# Side-chain preferences of a nanobody designed against a Rhodospirillales HPt domain protein

The target is an HPt domain-containing protein from Rhodospirillales, and the sequence used here may represent one domain of it. The site is mostly helical and combines hydrophobic side chains with serines and charged residues.

Target sequence: MAFEEYKAEISLLLSQISGDPGNAHEIQMRLHTLFGTMRAEGLPIPEDLKKLEADLENSFGPTASKP

Starting nanobody (VHH): QVQLVESGGGLVQPGGSLRLSCVASGFSPLDDYIYFMGWFRQAPGKEREGLSRIVYLDGGATSYSDSVKGRFTISRDNAKNTVYLQMNSLKPEDTAVYYCARTRISSLLLGGWEYWGQGTQVTVSS

Folding the sequences together gives this model.
């Protein structure tokens, strides 16, 4: 899958955010899978998508809000 | 400090068109996450209503509420840090104060919008 196709797919997924907790969980899981797929294919994660990944990890990752 | 400033409101006849602009300024590059920009409106005696939003990502997608789909178009000009709302086929029920808003993706997932403009009045009357 071409680099721009990943960005377009992620952008479309983001447009589906409804603010509902079940939707939020599904969107986060699908984004995580897409980032994982990009890494598995050896694609460098572009800076704007790294900013997105960092935002999600800081807010929802294993270390977020942990004492 | 992020500041959002709307412009382009005014009085227009039914069937007319307006284009609203929202200029974002004052953000730090260190706080430059991926974000949505969106348009909302609030008519007297009604709750604020989300109209449209666009994600600031290459190939970014848009979404629209059913009340404005087909009549309103959101767009952006990255060089000017500006988002637009093109409003066509305006009706008296579109009369409201229109707000621009910005939010990070993590905040939107929790149903929140982080920054709001002061609003611009749109009045559709014969």
């Amino acid at each position: 899958m071409a680099f721009e196709e990943y960005k377009a797919e992620i952008s479309l997924l983001l447009s589906q955010i409804s603010g509902d907790p079940g939707n939020a969980h599904e969107i986060q899981m699908r984004l995580h899978t897409l980032f994982g797929t990009m890494r598995a294919e050896g694609l460098p994660i572009p800076e704007d998508l790294k900013k997105l990944e960092a935002d999600l990890e800081n807010s929802f990752g294993p270390t977020a809000s942990k004492p | 400090q992020v500041q959002l400033v709307e412009s382009g409101g005014g009085l227009v006849q039914p069937g007319g068109s307006l284009r609203l602009s929202c200029v974002a300024s004052g953000f730090s590059p260190l706080d430059d996450y991926i974000y949505f920009m969106g348009w909302f409106r609030q008519a007297p005696g009604k709750e604020r209503e989300g109209l449209s939003r666009i994600v600031y990502l290459d190939g970014g997608a848009t979404s629209y509420s059913d009340s404005v789909k087909g009549r309103f178009t959101i767009s952006r000009d990255n060089a000017k840090n500006t988002v637009y709302l093109q409003m066509n086929s305006l009706k008296p029920e579109d009369t409201a104060v229109y707000y621009c808003a910005r939010t990070r993706i993590s905040s939107l997932l929790l149903g929140g919008w982080e920054y709001w403009g002061q609003g611009t009045q749109v009045t559709v009357s014969s």

All structures and binding outcomes described here come from computation, and none from experiment. Numbering is sequential along each chain and follows no antibody scheme. Each mutant is compared with its parent, the best design up to that point, and its substitutions are discarded unless stated otherwise.

## The CDR3 contacts and the CDR2 surface facing target S11 and L14

The CDR3 substitution I105->V leaves predicted binding essentially unchanged. Isoleucine rests against target L14 and L52, and its backbone hydrogen-bonds to target D55. Valine keeps the hydrophobic contacts without the hydrogen bond, while packing shifts elsewhere in the interface. A smaller branched side chain appears adequate, but the parent retains I105.

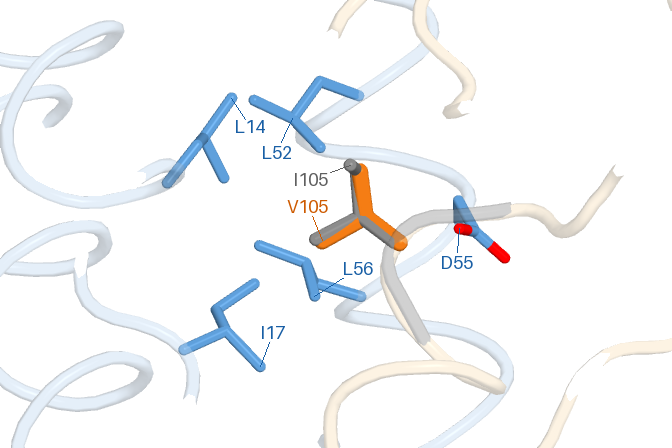
Binder I105->V is shown with the old side chain in gray, the new one in orange, and target L14, I17, L52, D55 and L56 in blue. Each close-up shows one of several predicted models, with close polar atoms joined by dashes; the text goes by what most predictions agree on, which may be fewer bonds.

Predicted binding is reduced by R104->N, also in CDR3. The parent's arginine lies against target D55 and forms a salt bridge with it. Asparagine is shorter and neutral, so loss of that pairing is a plausible cause, although the mutant cannot be placed reliably on the target.

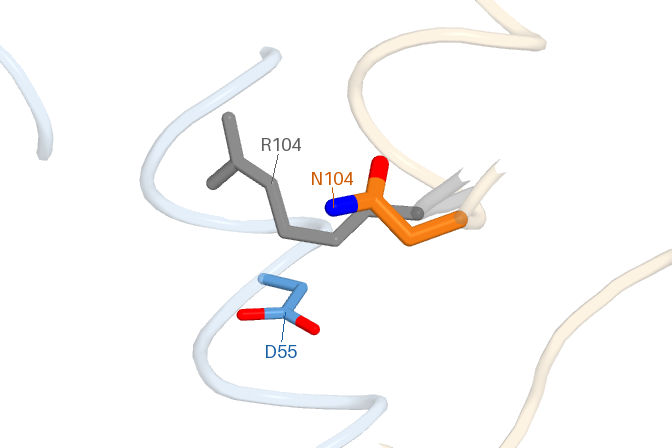
Binder R104->N is shown with target D55.

The CDR2 mutant V55->Y is expected to be a weaker binder. Valine only grazes target S11 and L14, and no dependable model of the mutant complex emerges. A rigid aromatic ring with a polar hydroxyl may fit this space poorly.

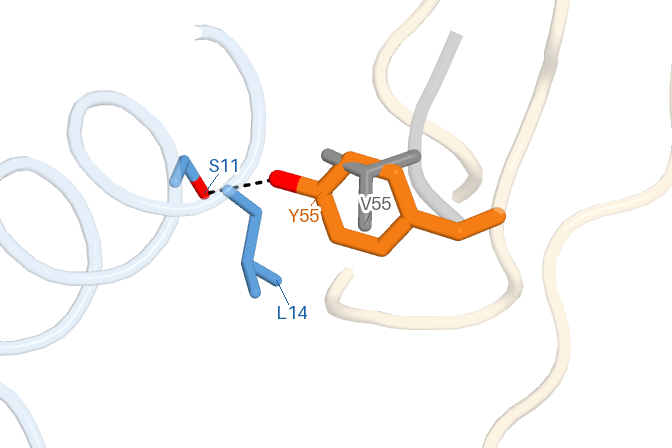
Binder V55->Y appears beside target S11 and L14.

With L108->Y/L110->F in CDR3, predicted binding is greatly reduced. In the parent, binder L108 meets target I17, a loop residue, and binder L110 meets target F60. Aromatic rings may be harder to accommodate than leucines, but the mutant's binding mode is uncertain and neither substitution can be blamed alone.

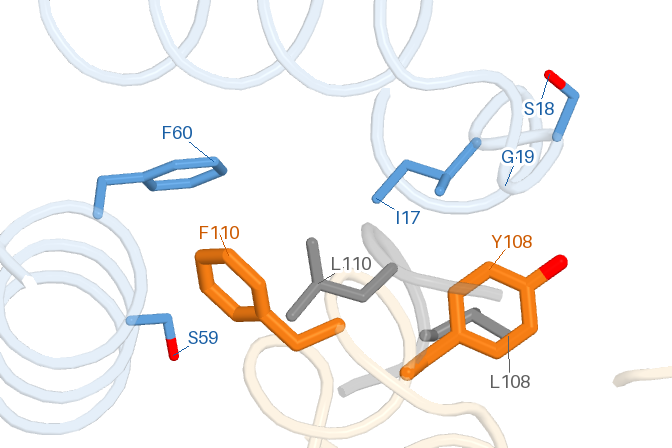
Binder L108->Y/L110->F is drawn with target I17, S18, G19, S59 and F60.

V55->A is expected to give a much weaker binder. Alanine shortens a CDR2 side chain that already only just reaches target S11 and L14. The mutant has no reliable placement, so the size of the effect is unexplained, although valine may fill space or support the loop.

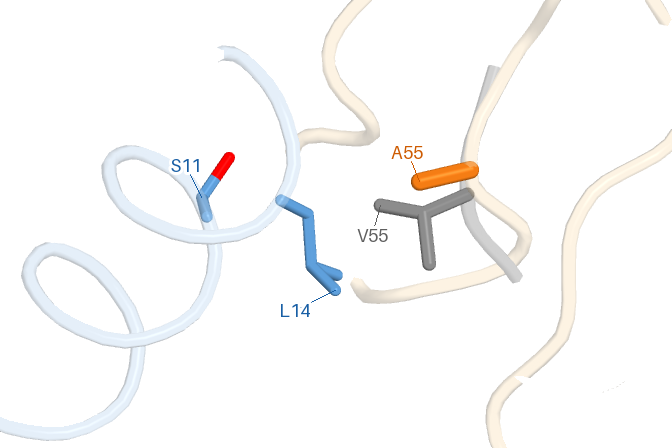
Binder V55->A is shown near target S11 and L14.

Predicted binding is also sharply reduced for L108->K. The substitution puts a positive charge where the parent's CDR3 leucine touches hydrophobic target I17. That mismatch could account for the result, but the modelled complex is too uncertain to show where the lysine goes.

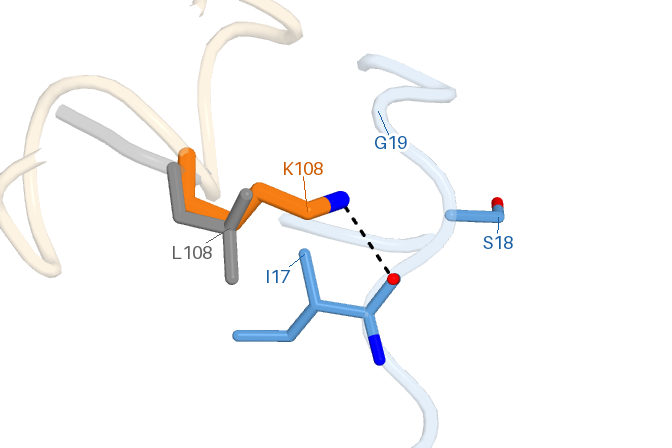
Binder L108->K appears with target I17, S18 and G19.

## CDR2 near target K7, and the contacts around target D55 and F60

The CDR2 mutant L57->F/D58->E has improved predicted binding and becomes the parent. Binder L57 contacts target S11, D48 and L49, whereas F57 lies across target K7, I10, S11, L14 and L49, a more hydrophobic surface that should suit its ring. Binder E58 preserves the salt bridge that aspartate makes with target K7 and also packs against that lysine, while its nearby like charge changes from target D48 to target E4. Packing is lost between binder R104 and target D55, and between binder S106 and target F60. Better coverage of the helix bearing target K7 may outweigh these losses, but the credit cannot be divided between the substitutions.

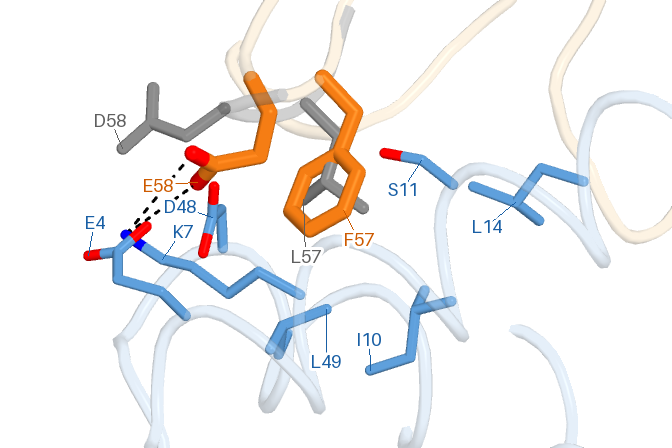
Binder L57->F/D58->E is shown with target E4, K7, I10, S11, L14, D48 and L49.

Y33->W/R104->Q, spanning CDR1 and CDR3, greatly reduces predicted binding. In the parent, binder Y33 leans on target K51 and D55, and binder R104 pairs with the charge of that aspartate. Glutamine cannot form the salt bridge, and tryptophan adds bulk. The mutant lacks a trustworthy placement, and either change could contribute.

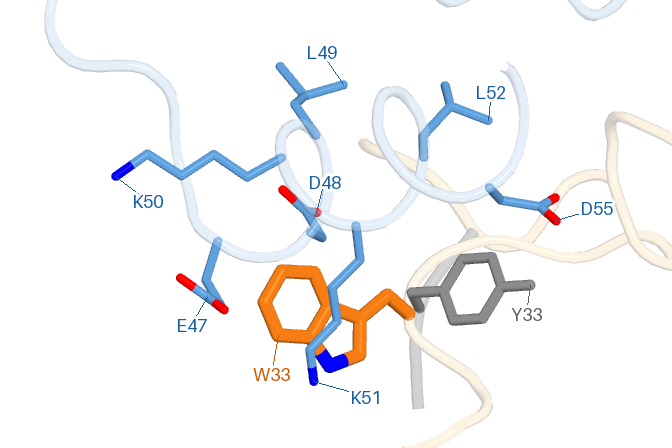
Binder Y33->W, with the mutant laid onto the parent's pose, is shown among target D48, K51, L52 and D55.

Predicted binding is about the same after L110->A. Leucine at this CDR3 position sits against target F60, which alanine scarcely reaches. This contact seems dispensable, perhaps because binder L109 also covers the ring. The parent keeps L110.

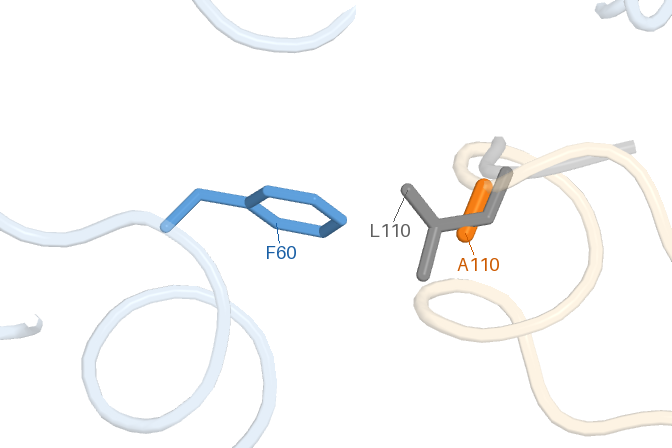
Binder L110->A is drawn beside target F60.

E58->G is expected to be a far weaker binder. Glycine gives up both the salt bridge and the packing with target K7, and it may also loosen CDR2. The unfavorable approach to target E4 disappears, and binder V55, F57 and A61 gain interactions with target S11, but these apparently do not compensate.

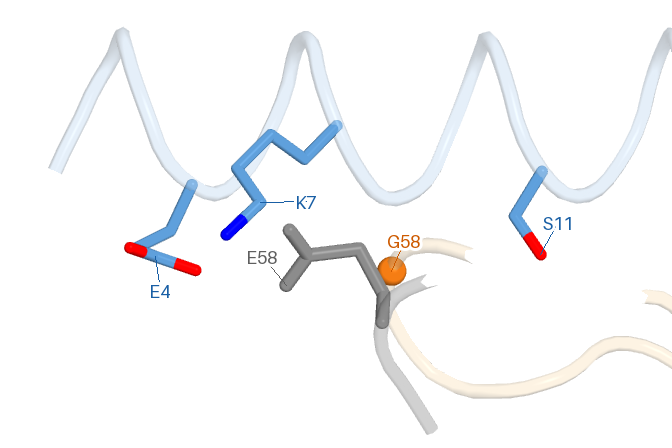
Binder E58->G is shown with target E4, K7 and S11.

## The hydrophobic face, the target I17 loop and their polar neighbors

In CDR1, I34->H strongly reduces predicted binding. Isoleucine contacts target D48 and L52. Histidine stays against the aspartate and hydrogen-bonds to it, but loses the leucine. Binder F36 and S63 also gain contacts, with target I17 and the target S15 backbone respectively. The result suggests that nonpolar packing here matters more than the added hydrogen bonds.

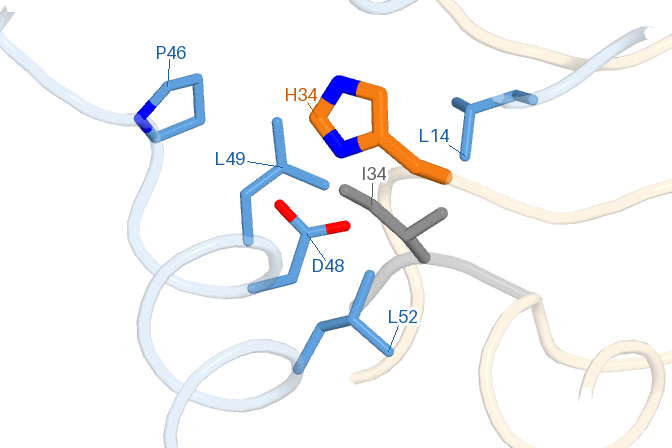
Binder I34->H appears among target L14, P46, D48, L49 and L52.

The CDR3 mutant L109->V is predicted to bind much more weakly. Leucine spans target I17, A24, I27, Q28 and F60, whereas the shorter valine no longer reaches either isoleucine. The salt bridge from binder R104 to target D55 is also lost, although binder R53 and S106 gain some packing. Leucine's reach probably helps to seat the whole loop.

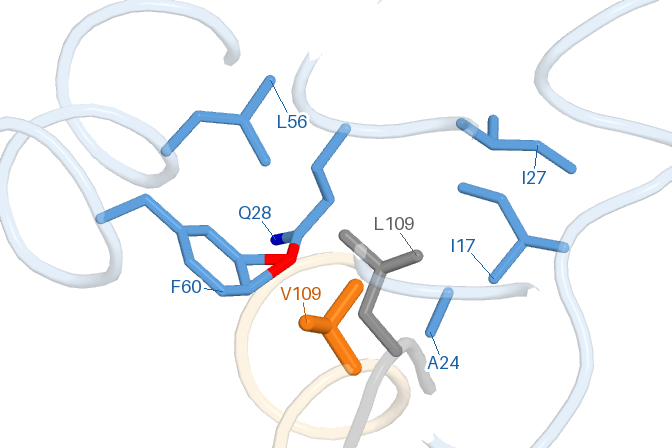
Binder L109->V is shown with target I17, A24, I27, Q28, L56 and F60.

For F36->Y/L108->Y, predicted binding is reduced. In CDR1, the packing of binder F36 against target L14 gives way to a tyrosine hydrogen bond with that residue's backbone. In CDR3, Y108 still touches target I17, but neighboring binder L109 loses target I27. Poorer hydrophobic packing is a possible cause, though the two substitutions are not tested separately.

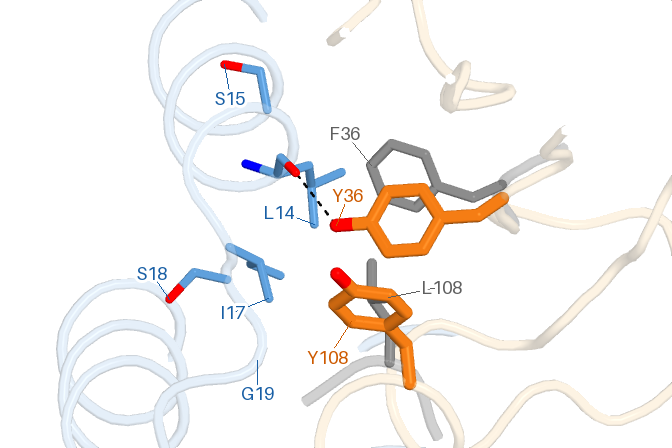
Binder F36->Y/L108->Y is drawn with target L14, S15, I17, S18 and G19.

A large reduction in predicted binding follows R53->Y in CDR2. Arginine hydrogen-bonds to the backbone of target S15 and I17, while tyrosine simply rests on target S18. A flexible side chain ending in a guanidinium group is well suited to exposed backbone carbonyls, and the ring seems unable to replace it.

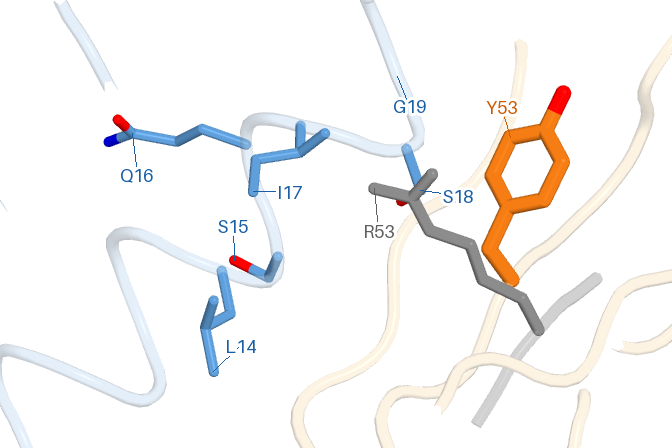
Binder R53->Y is shown along target L14 through G19.

R104->K/G111->S in CDR3 is expected to yield a much weaker binder. Lysine keeps the positive charge but hardly reaches target D55, and the salt bridge is lost. Binder G111 brushes target G19, whereas serine makes no consistent contact. Binder F36 and R53 gain packing on target I17, while binder L109 loses target I27. The missing salt bridge fits the other R104 mutants, but replacing glycine could also alter the loop.

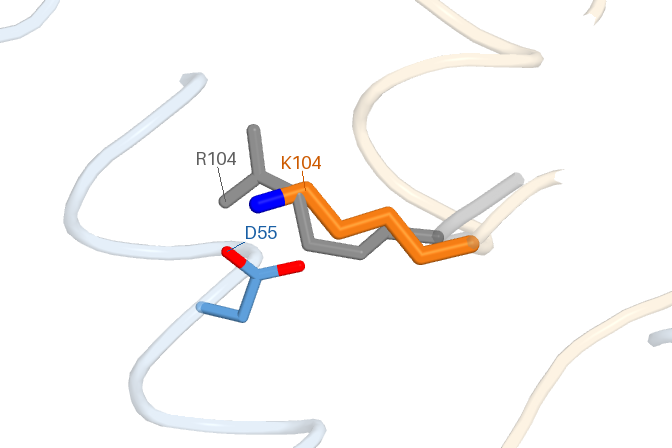
Binder R104->K appears beside target D55.

## The patch around target S11, L14 and L49

Predicted binding is improved by V55->L, and this mutant becomes the parent. Before the substitution, the CDR2 valine packs against target L14. Leucine keeps that contact and extends to target S11, although binder F57 loses its own contact with target L14. Together with the alanine and tyrosine mutants, made on the earlier parent, this suggests a space suited to a larger, flexible aliphatic side chain.

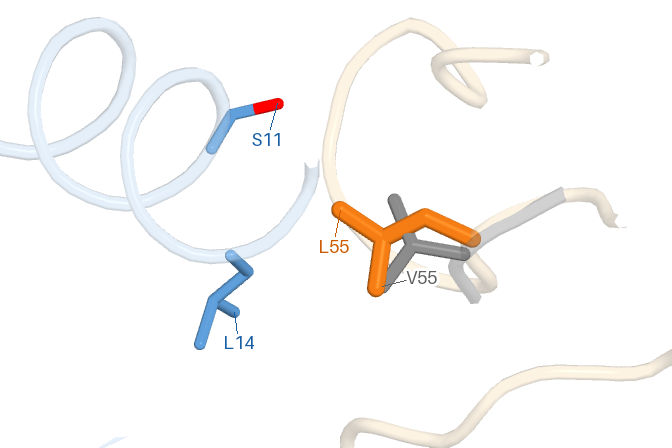
Binder V55->L is shown with target S11 and L14.

I34->V/F57->Y leaves predicted binding roughly unchanged and is not carried forward. In CDR1, valine only skims target D48, L49 and L52, against which isoleucine packs. In CDR2, tyrosine retains the phenylalanine's contacts with target I10, S11 and L49 but loses target K7. The contacts do not explain why this thinner packing is tolerated, and the individual effects remain unknown.

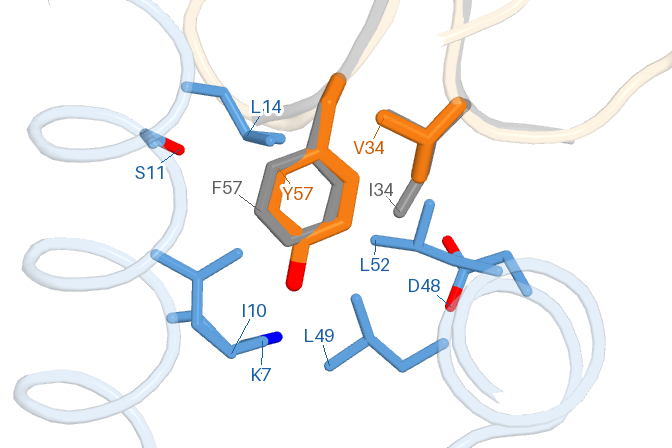
Binder I34->V/F57->Y is drawn with target K7, I10, S11, L14, D48, L49 and L52.

## The interface as a whole

The best design carries V55->L/L57->F/D58->E, all in CDR2. It is expected to be a much stronger binder than the starting nanobody, and its interface is modelled with moderate confidence.

Final sequence: QVQLVESGGGLVQPGGSLRLSCVASGFSPLDDYIYFMGWFRQAPGKEREGLSRILYFEGGATSYSDSVKGRFTISRDNAKNTVYLQMNSLKPEDTAVYYCARTRISSLLLGGWEYWGQGTQVTVSS

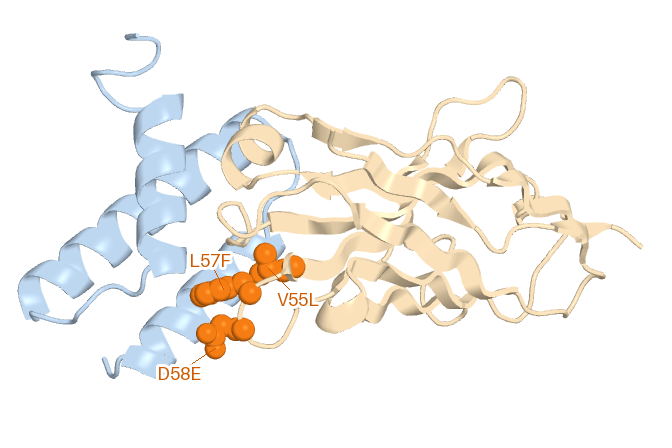
The final complex is shown with the target in pale blue, the binder in pale orange, and the side chains that differ from the start as orange spheres.

The predictions favor a binder that covers the target's hydrophobic face with closely fitted nonpolar side chains. These include leucine at binder position 55 against target S11 and L14, an aliphatic residue at 34 near target L52, and leucine at 109 reaching target I17 and I27. An aromatic ring at 57, over target I10 and L49, is favored in combination with glutamate at 58. Binder F36 and L108 are best retained, whereas positions 105 and 110 tolerate smaller nonpolar residues.

Around this face, the predictions favor an acidic residue at binder position 58 for target K7, arginine at 104 for target D55, and arginine at 53 for the backbone of target S15 and I17. They disfavor removing these polar anchors, shortening binder L109, or introducing histidine at 34, lysine at 108, or alanine or tyrosine at 55.